# Side-chain substitutions at an antibody interface with a 4-fold beta flower protein

We start with an antibody Fv whose heavy and light chains sit across the strands and loops of its target, a bacterial 4-fold beta flower domain-containing protein. Every structure here is predicted, and every binding outcome is inferred from those structures rather than measured.

The target: MSQNQQRIIPLYASNGEAEAFLVFPYLFNRGGEWIGWVTPKRDVYSVMGNYVGYLTDDKRITRKRSEDELKPRLQPPSKPGKIATPASIPLAPLMGDLPHSLVDVLLDEPDRLHTVDSGELREDMD

The starting design: VH: QVQLVQSGAEVKKPGASVKVSCKGSGYTFTHHDIHWVRQAPGQRLEWIGEIAPAAGDTKYNQKFKGRVTLTVDISASTAYMELSSLRSEDTAVYYCARESLLGGLFVIDIWGQGTLVTVSS VL: DVVMTQSPLSLPVTPGEPASISCRSSQSLLVPGGNNLLNWYLQKPGQSPQLLIYGASNRFSGVPDRFSGSGSGTDFTLKISRVEAEDVGVYYCMQDLFYPLTFGQGTKVEIK

The predicted pose of the binder on its target:
Amino acid sequence: MSQNQQRIIPLYASNGEAEAFLVFPYLFNRGGEWIGWVTPKRDVYSVMGNYVGYLTDDKRITRKRSEDELKPRLQPPSKPGKIATPASIPLAPLMGDLPHSLVDVLLDEPDRLHTVDSGELREDMD
Amino acid sequence: QVQLVQSGAEVKKPGASVKVSCKGSGYTFTHHDIHWVRQAPGQRLEWIGEIAPAAGDTKYNQKFKGRVTLTVDISASTAYMELSSLRSEDTAVYYCARESLLGGLFVIDIWGQGTLVTVSS
Amino acid sequence: DVVMTQSPLSLPVTPGEPASISCRSSQSLLVPGGNNLLNWYLQKPGQSPQLLIYGASNRFSGVPDRFSGSGSGTDFTLKISRVEAEDVGVYYCMQDLFYPLTFGQGTKVEIK
């Protein structure tokens, strides 16, 4: 009887480091803990249902720097179990520069994706 | 305009290796994983593995682990599949295929024309 | 491995009539949020596969609206409302939720 492993898709910061792991629809950190989720429209949300950004073709998470309005919160999916992340992942050396109008969330705003158990609300997160 | 063009048919003896190329055009090569899939005569399609060109990360079907190597040449926008220790059962059409993010899902959307590899004594 | 089972394996049709192809997976393909990671491909005679439907029900760009996909969990259906001569070929379902990615046996659609 074969064991079926769900696909794990690394997501990158612009420095080439894999900082999140997608097992659709869930996002996990390097420790295999749930930090967010992705919609079929490529939108990325935190575990609390707050909008974080947008998943791009080159496997980064971006947010418009000039975004003036908040997207409505969405109900997050049920909490998943922890996963084992890959032991090593090659650097992504050809991460092209983002336009100035976009923020690299995993590089510049990593705290937008956080665990449920991170415990404390920061003033800047509410 | 998006196109994957593969190298030509190959005839090999058992025990040899084959290296099939797949050149992508009409899109940003490093933004899309390349999958390899084969189809033996009269058989269903069989997934071999995938490679993420920018990261160089690979995933292989366990059936082929140890015999298959996937690589890329980013400057040539070309992916390669090398299959070693060929057997007659490896006679098949080998396809490369591009994966795209469609509506939040990573989906194989565009296929190369296929490369017939014939293994005979 | 997730086993994908199609029926029928051969489907002769008269042009202008509907066609229906079933695909069953050995494991659920439903993910939280309501998506199913099941795709449909057509391989026309002498050609490579082409994407028709992704995520069980989404038509790929350029695919005519006579093609529709439905189903959830383990049971999926591809329908062609009015078969045309250009629709002949082998139809495959494929799951991309689990490694290795796996395909159904194929359903050969031909004109009577």
């Amino acid at each position: 009887m074969s064991q079926n492993q769900q696909r794990i898709i690394p997501l990158y910061a612009s420095n080439g480091e894999a900082e999140a792991f997608l097992v659709f629809p869930y996002l996990f950190n390097r420790g295999g803990e749930w930090i967010g989720w992705v919609t079929p429209k490529r939108d990325v949300y935190s575990v609390m249902g707050n909008y974080v950004g947008y998943l791009t073709d080159d496997k980064r998470i971006t947010r418009k720097r000039s975004e003036d309005e908040l997207k409505p919160r969405l109900q997050p999916p049920s909490k998943p179990g922890k996963i084992a992340t890959p032991a090593s992942i090659p650097l992504a050396p050809l991460m092209g520069d983002l336009p100035h109008s976009l923020v690299d969330v995993l590089l510049d705003e990593p705290d937008r994706l956080h665990t449920v158990d991170s415990g404390e609300l920061r003033e800047d997160m509410d | 305009q998006v196109q994957l063009v593969q190298s030509g048919a190959e005839v090999k003896k058992p025990g040899a290796s084959v290296k099939v190329s797949c050149k992508g055009s009409g899109y940003t090569f490093t933004h899309h994983d390349i999958h390899w899939v084969r189809q033996a005569p009269g058989q269903r399609l069989e997934w071999i593995g995938e490679i993420a060109p920018a990261a160089g990360d690979t995933k292989y079907n366990q059936k082929f682990k140890g015999r298959v190597t996937l690589t890329v040449d980013i400057s040539a926008s070309t992916a390669y599949m090398e299959l070693s220790s060929l057997r007659s059962e490896d006679t098949a059409v080998y396809y490369c295929a591009r994966e795209s993010l469609l509506g939040g899902l990573f989906v194989i959307d565009i296929w190369g024309q296929g490369t017939l590899v014939t293994v005979s004594s | 491995d997730v086993v994908m089972t199609q029926s029928p394996l051969s489907l002769p049709v008269t042009p202008g009539e509907p066609a229906s192809i079933s695909c069953r997976s050995s494991q659920s393909l439903l993910v939280p949020g309501g998506n199913n990671l099941l795709n449909w491909y057509l391989q026309k005679p002498g050609q490579s596969p082409q994407l028709l439907i992704y995520g069980a029900s989404n038509r790929f760009s350029g695919v005519p609206d006579r093609f529709s996909g439905s189903g959830s969990g383990t049971d999926f259906t591809l329908k062609i409302s009015r078969v045309e001569a250009e629709d002949v070929g082998v139809y495959y379902c494929m799951q991309d939720l689990f490694y290795p990615l796996t395909f159904g046996q194929g359903t050969k659609v031909e004109i009577k």

H: and L: mark the binder's heavy and light chains, and target residues have no prefix. Numbering is sequential along each chain.

Look first at CDR-H3, where H:Leu101 rests against Arg42 and Leu55, H:Leu105 meets Phe24, and H:Phe106 lies among Ile9, Leu22, Leu55 and Lys59. Salt bridges join H:Asp33 to Lys59, and H:Glu50 and H:Glu99 to Arg7. CDR-H2 reaches Tyr12 and Ala92. On the light chain, CDR-L1 covers Phe24 through Tyr26, while CDR-L3 runs along Asn4 through Arg7.

Each candidate is made from the best design so far, the incumbent, and compared with it.

## 1. H:A55D

The H:A55D candidate underperforms the starting design in predicted binding. H:Ala55, in CDR-H2, lies against Tyr12 and Ala92. With aspartate the complex cannot be placed reliably, so we have no new contacts to read. Plausibly, a negative charge is costly beside these uncharged neighbours. We keep alanine.

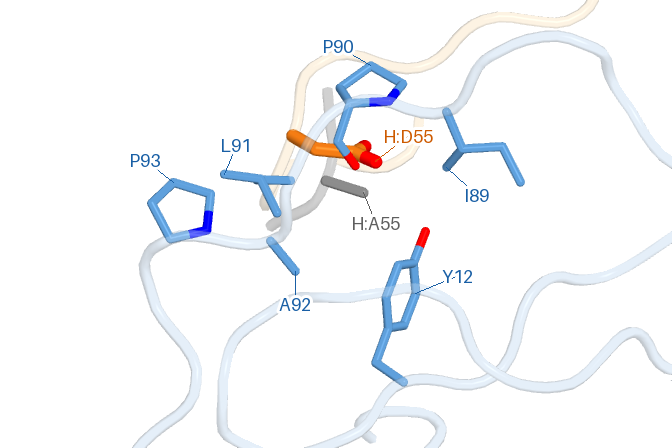
H:A55D is laid onto the earlier design's pose, with the old side chain gray, the new one orange, and target residues including Tyr12 and Ala92 blue. In every panel, a dashed line is a polar contact in that particular model; the description keeps to bonds found in a majority of the models.

## 2. L:P32G/L:N35T

The L:P32G/L:N35T candidate probably binds better, according to the prediction. In CDR-L1, L:Pro32 leans on Pro25 and Tyr26, whereas glycine only grazes them and Phe24. Threonine at L:35 keeps asparagine's contact with Phe24.

The contacts offer no obvious explanation, though a more flexible loop might settle more comfortably. We cannot credit either substitution alone, and both go forward in the new incumbent.

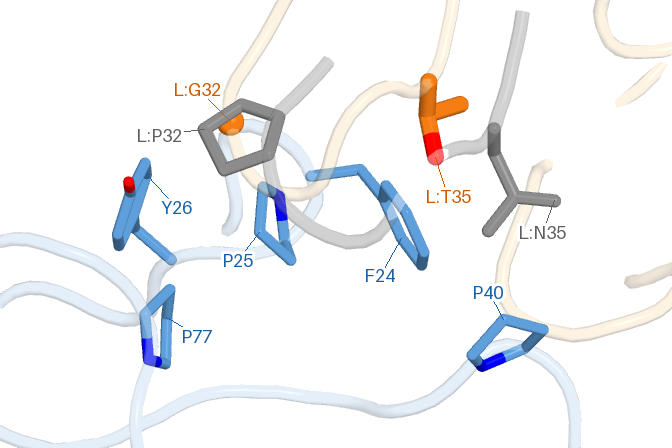
L:P32G/L:N35T appears with target residues Phe24, Pro25 and Tyr26.

## 3. H:D33E/H:G103L

Set against the incumbent, H:D33E/H:G103L ranks far lower for predicted binding. H:Asp33 in CDR-H1 pairs with Lys59, and H:Gly103 in CDR-H3 skims Phe24 and Thr39 through Lys41. The candidate has no dependable pose. The longer acid might misalign the salt bridge, or leucine might crowd the loop. Neither is kept.

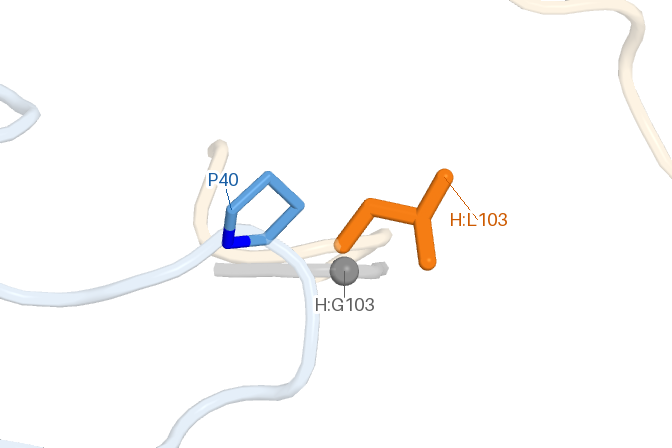
H:G103L is shown beside the target's Pro40.

## 4. H:D57Q/H:L101K

For H:D57Q/H:L101K, the computed call is greatly weakened binding. In the incumbent, H:Asp57 of CDR-H2 touches Pro90. H:Leu101 nestles against Arg42, Leu55 and Thr56, and its backbone hydrogen-bonds to Arg42.

No trustworthy arrangement emerges for the candidate. A charged lysine may suit that partly nonpolar patch poorly, but we cannot separate its effect from glutamine's. We drop both.

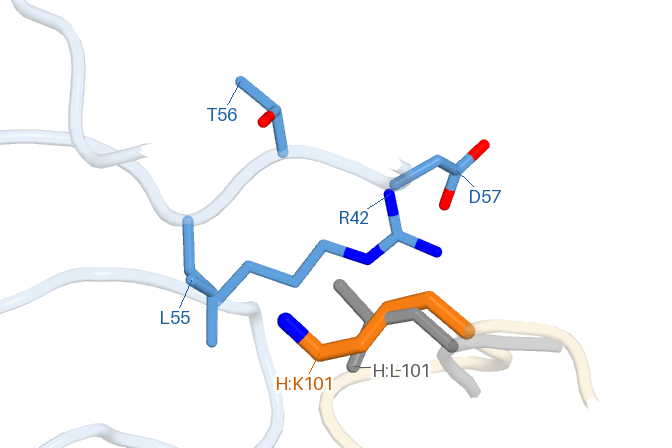
H:L101K is drawn with the target's Arg42, Leu55, Thr56 and Asp57.

## 5. L:T35W

We evaluate L:T35W, which neither helps nor hurts predicted binding appreciably. Threonine touches Phe24, and tryptophan keeps that contact while reaching Pro40. This CDR-L1 position seems to have room for a large ring, yet the extra contact brings no evident reward. Threonine stays.

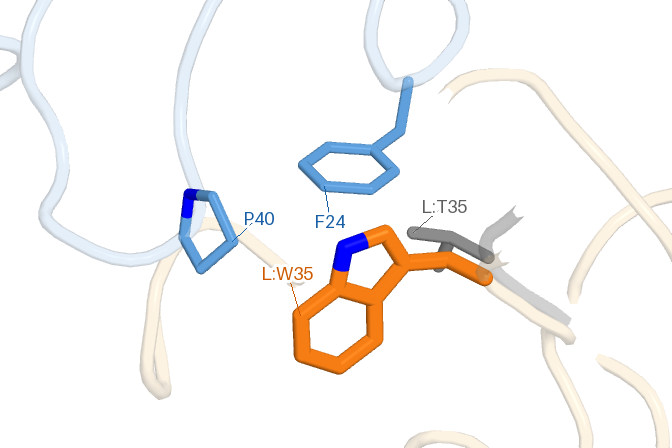
L:T35W is shown with the target's Phe24 and Pro40.

## 6. H:G103V

Following H:G103V, the modelled complex shows impaired binding. Glycine brushes Phe24, Thr39, Pro40 and Lys41, while valine presses directly on Pro40.

Why would added packing hurt? Glycine can adopt backbone angles that strain other residues, and this part of CDR-H3 may need that freedom. That would also fit the earlier pair containing H:G103L. We retain glycine.

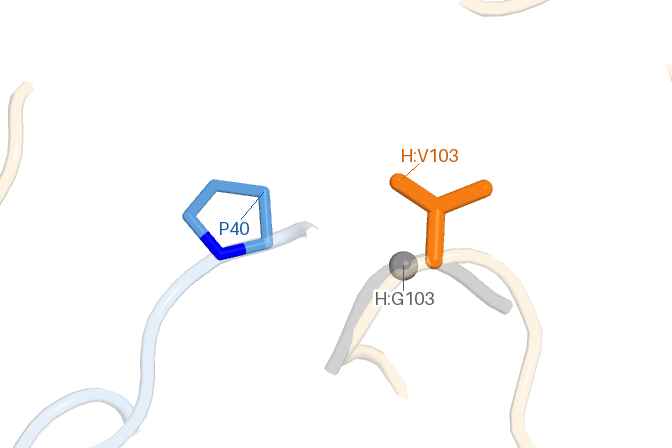
H:G103V appears next to the target's Pro40.

## 7. L:G33H/L:L101S

The predicted binding of L:G33H/L:L101S falls far short of the incumbent's. L:Gly33 in CDR-L1 makes only glancing contact with Pro25, and L:Leu101 in CDR-L3 lies against Arg7. The candidate's placement is too uncertain to interpret. Histidine could crowd its loop, or serine could leave Arg7 less supported, and we cannot tell which matters. Neither goes forward.

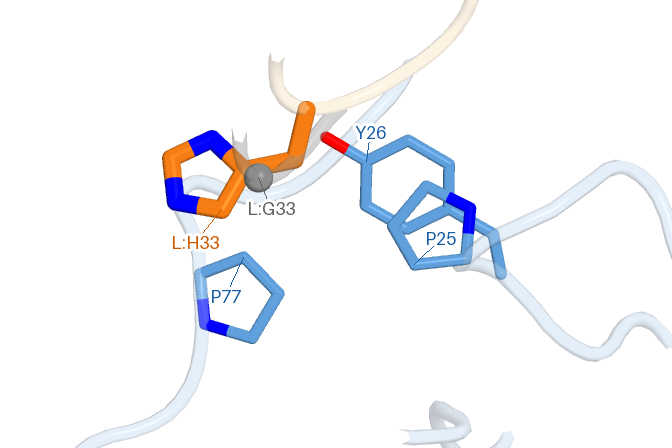
L:G33H is drawn with the target's Pro25, Tyr26 and Pro77.

## 8. H:A55F

H:A55F probably binds worse, as modelled. Alanine contacts Ala92 in the incumbent, and phenylalanine contacts both Leu91 and Ala92. A hydrophobic ring looks reasonable beside those residues, so the contacts alone do not explain the loss. Perhaps it is too bulky to let CDR-H2 sit comfortably. The incumbent stands.

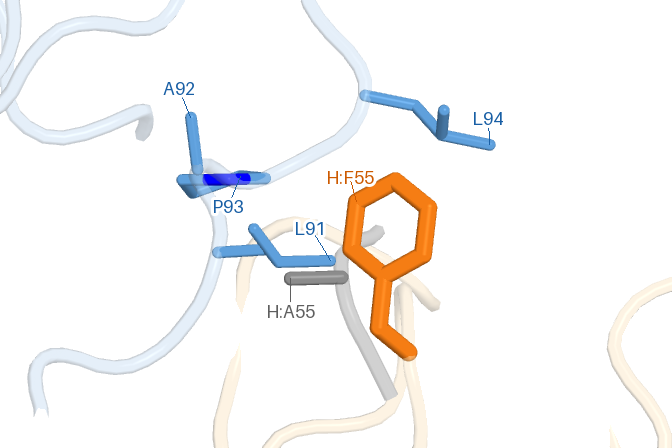
H:A55F appears alongside target residues Leu91 through Leu94.

## 9. H:A54V

Compared with the incumbent, H:A54V ranks lower for predicted binding. This CDR-H2 alanine just reaches Pro93 and Leu94. Valine settles against Ala92 and Pro93, but the framework residue H:Ile74 loses its contact with Leu94. The added bulk may shift how this target loop meets the heavy chain. We keep alanine.

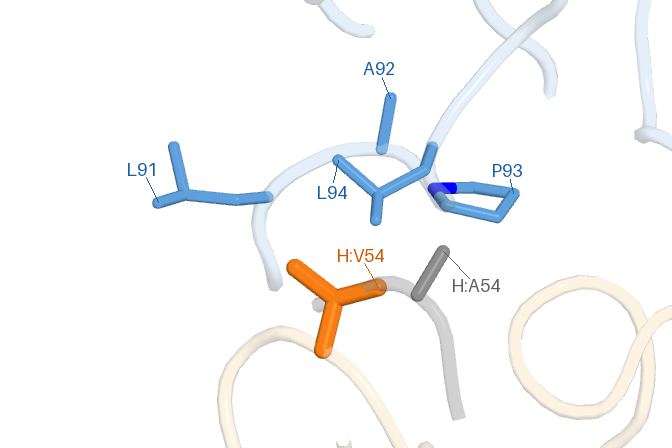
H:A54V is shown with the target's Leu91, Ala92, Pro93 and Leu94.

## 10. H:G104S

For H:G104S, the computed call is greatly improved binding. In the incumbent, this CDR-H3 glycine only lightly touches Leu22, Phe24, Val38, Thr39, Pro40 and Arg42. Serine fits against Phe24 and Pro40 and hydrogen-bonds to the backbone of Thr39 and Pro40. Its own backbone also bonds to that of Pro40, and neighbouring H:Gly103 gains a backbone hydrogen bond to Arg42.

A small hydroxyl-bearing side chain appears to anchor the loop by satisfying the target's backbone groups without crowding them. This candidate becomes the incumbent.

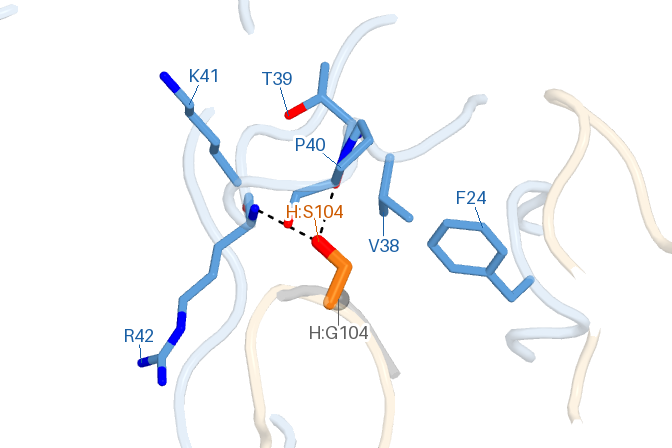
H:G104S is drawn with the target's Phe24 and Val38 through Arg42.

## 11. H:E99P

We evaluate H:E99P, which leaves predicted binding about the same. The CDR-H3 glutamate forms a salt bridge with Arg7, whereas proline has no consistent target contact. Elsewhere, H:His32 and the backbone of H:Leu101 gain hydrogen bonds to the target's Asp57, and H:Ala54 meets Ala92.

Those gains may offset the loss, or this salt bridge may contribute little. Glutamate stays.

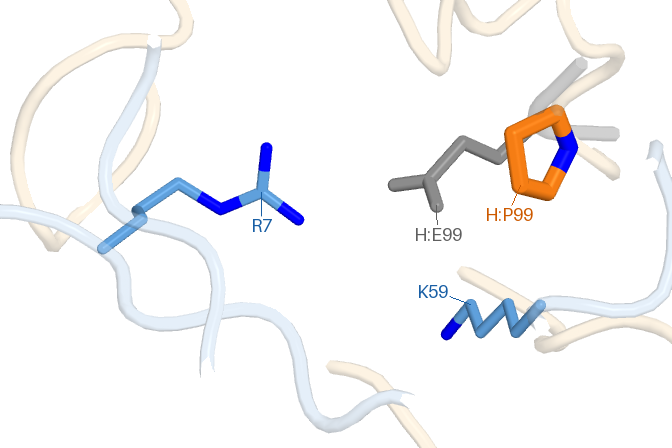
H:E99P appears with the target's Arg7 and Lys59.

## 12. H:S104E

After H:S104E, the complex shows weaker predicted binding. Glutamate still lies against Phe24 and Pro40, but serine's hydrogen bonds to Thr39 and Pro40 are gone. A carboxylate cannot donate a hydrogen bond to a backbone carbonyl as a hydroxyl can, which likely contributes to the loss. We retain serine.

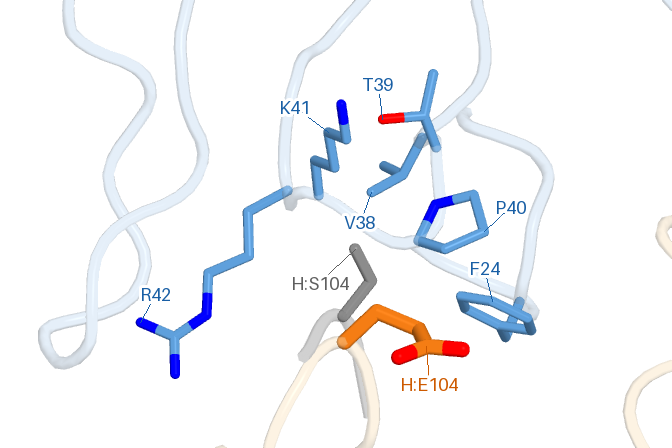
H:S104E is shown among target residues including Phe24, Thr39 and Pro40.

## 13. H:S104T

H:S104T underperforms the incumbent in predicted binding by a wide margin. Serine's packing and hydrogen bonds around Pro40 give way to a complex with no reliable pose. Threonine keeps the hydroxyl and adds only a methyl group, so we might infer that branching near the backbone disturbs a close fit. Serine remains.

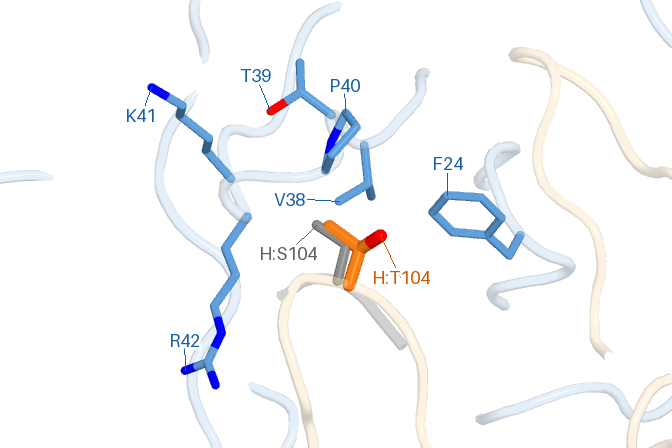
H:S104T appears beside the target's Phe24 and Val38 through Arg42.

## 14. H:E99Y/L:V31Y

H:E99Y/L:V31Y probably binds far worse, going by the prediction. At H:99, the salt bridge to Arg7 becomes a hydrogen bond. In CDR-L1, L:Val31 touches Phe24, while tyrosine spreads across Gln6, Val23, Phe24 and Tyr26.

L:Asp96 gains a salt bridge with Arg7, but H:Leu101 loses contact with the target's Thr56 and Asp57, and H:Ser104 loses its side-chain hydrogen bond to Pro40. The added bulk may unseat CDR-H3, though we cannot assign that to either tyrosine. We keep neither.

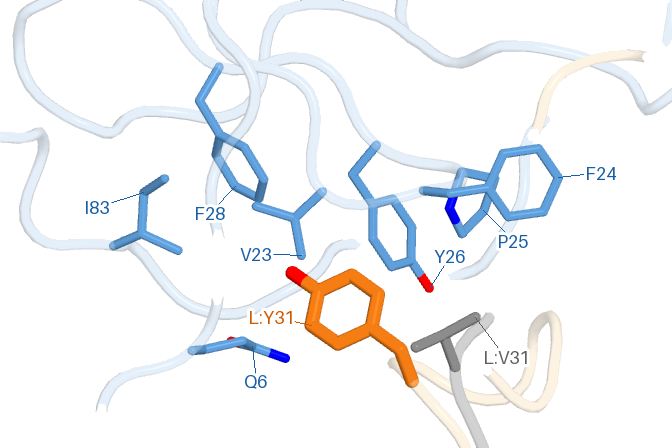
L:V31Y is drawn with target residues including Gln6, Val23, Phe24 and Tyr26.

## 15. L:L97Y

Benchmarked against the incumbent, L:L97Y ranks about equally for predicted binding. Both residues rest on Gln6 and make a main-chain hydrogen bond with the backbone of Arg7. Tyrosine adds a hydrogen bond to Gln6, which may merely replace one to water. We leave leucine in CDR-L3.

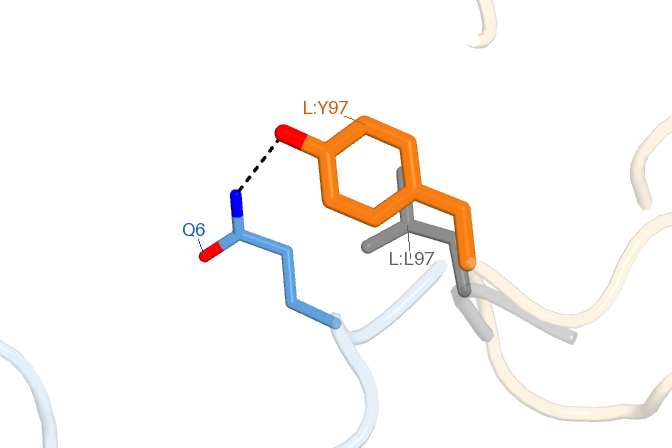
L:L97Y is shown beside the target's Gln6.

## 16. H:A55N

For H:A55N, the computed call is improved binding. Alanine simply touches Ala92. Asparagine keeps that contact, lies against Pro90, and hydrogen-bonds to Tyr12 and the Pro90 backbone.

Recall that aspartate, with nearly the same shape, fares worse than alanine, as does phenylalanine. Those comparisons use earlier incumbents, but they suggest that the site prefers a modest, neutral side chain able to donate a hydrogen bond. Asparagine joins the incumbent.

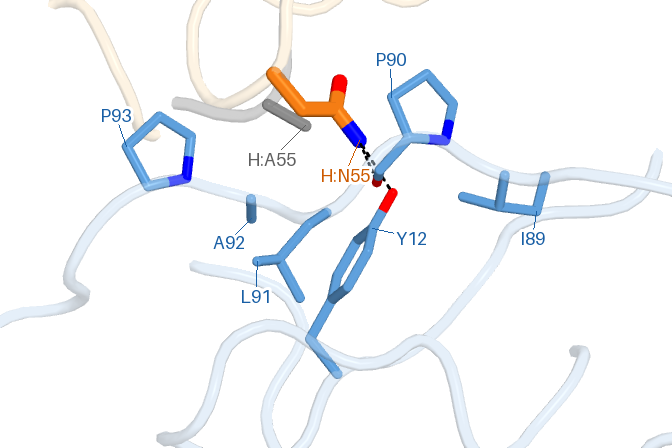
H:A55N appears with the target's Tyr12 and Ile89 through Pro93.

## 17. H:A54V/H:S104V

We evaluate H:A54V/H:S104V, which hurts predicted binding. At H:54, faint contact with Ala92 and Pro93 becomes packing against Ala92. H:Val104 meets Phe24, Pro40 and Arg42 but lacks serine's hydrogen bonds to the backbone of Thr39, Pro40 and Arg42. H:Phe106 also loses contact with Leu22.

Removing the hydroxyl is a plausible cost, but H:A54V is unfavourable alone in an earlier design, so both may contribute. The incumbent stands.

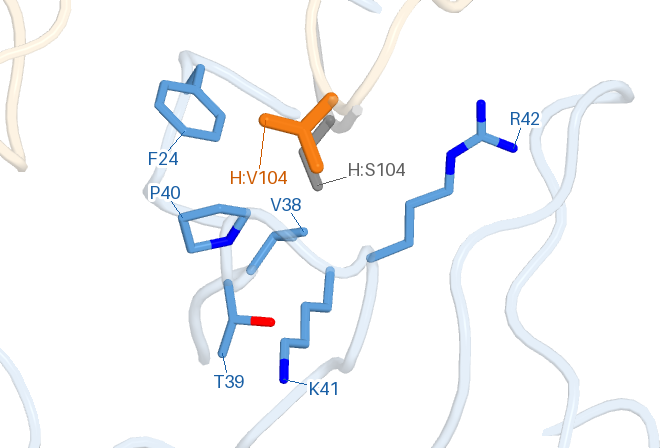
H:S104V is shown with target residues including Phe24, Thr39, Pro40 and Arg42.

## The resulting design and what the target wants

The best design overall is candidate 16, which carries L:P32G/L:N35T/H:G104S/H:A55N. It ranks far above the start for predicted binding, and its interface is modelled with confidence.

Its sequence: VH: QVQLVQSGAEVKKPGASVKVSCKGSGYTFTHHDIHWVRQAPGQRLEWIGEIAPANGDTKYNQKFKGRVTLTVDISASTAYMELSSLRSEDTAVYYCARESLLGSLFVIDIWGQGTLVTVSS VL: DVVMTQSPLSLPVTPGEPASISCRSSQSLLVGGGTNLLNWYLQKPGQSPQLLIYGASNRFSGVPDRFSGSGSGTDFTLKISRVEAEDVGVYYCMQDLFYPLTFGQGTKVEIK

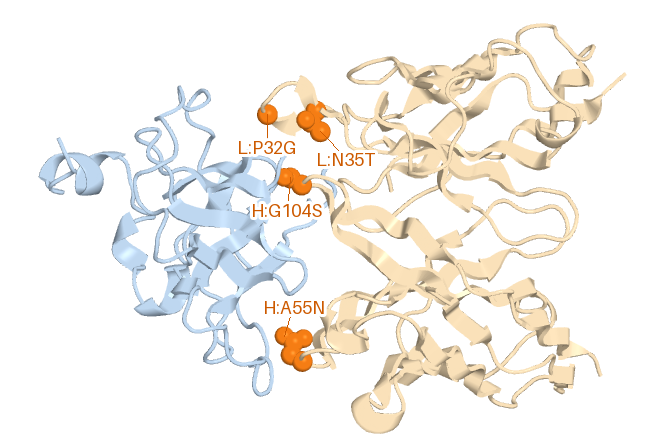
The whole final complex shows the target in pale blue, the binder in pale orange, and side chains that differ from the start as orange spheres.

So what do the predictions favor? Most clearly, they favor compact, neutral polar side chains that reach the target's backbone: serine at H:104 for Thr39, Pro40 and Arg42, and asparagine at H:55 for Pro90 and nearby Tyr12. They also favor glycine at H:103, and L:Gly32 with L:Thr35 as a pair.

Around these, the model retains hydrophobic packing from H:Leu101, H:Leu105, H:Phe106, L:Val31 and L:Leu101, acids at H:33 and H:50 facing Lys59 and Arg7, and CDR-L3 backbone bonds to Gln5 and Arg7. These are sensible to preserve, although no candidate isolates their contributions. There is some latitude for tryptophan at L:35, tyrosine at L:97 and proline at H:99, with no clear predicted gain.

The predictions argue against aspartate or phenylalanine at H:55, added bulk at H:54 or H:103, and larger replacements for H:Ser104, even threonine. On this target, they reward a small, well-placed hydrogen-bonding group more than extra bulk.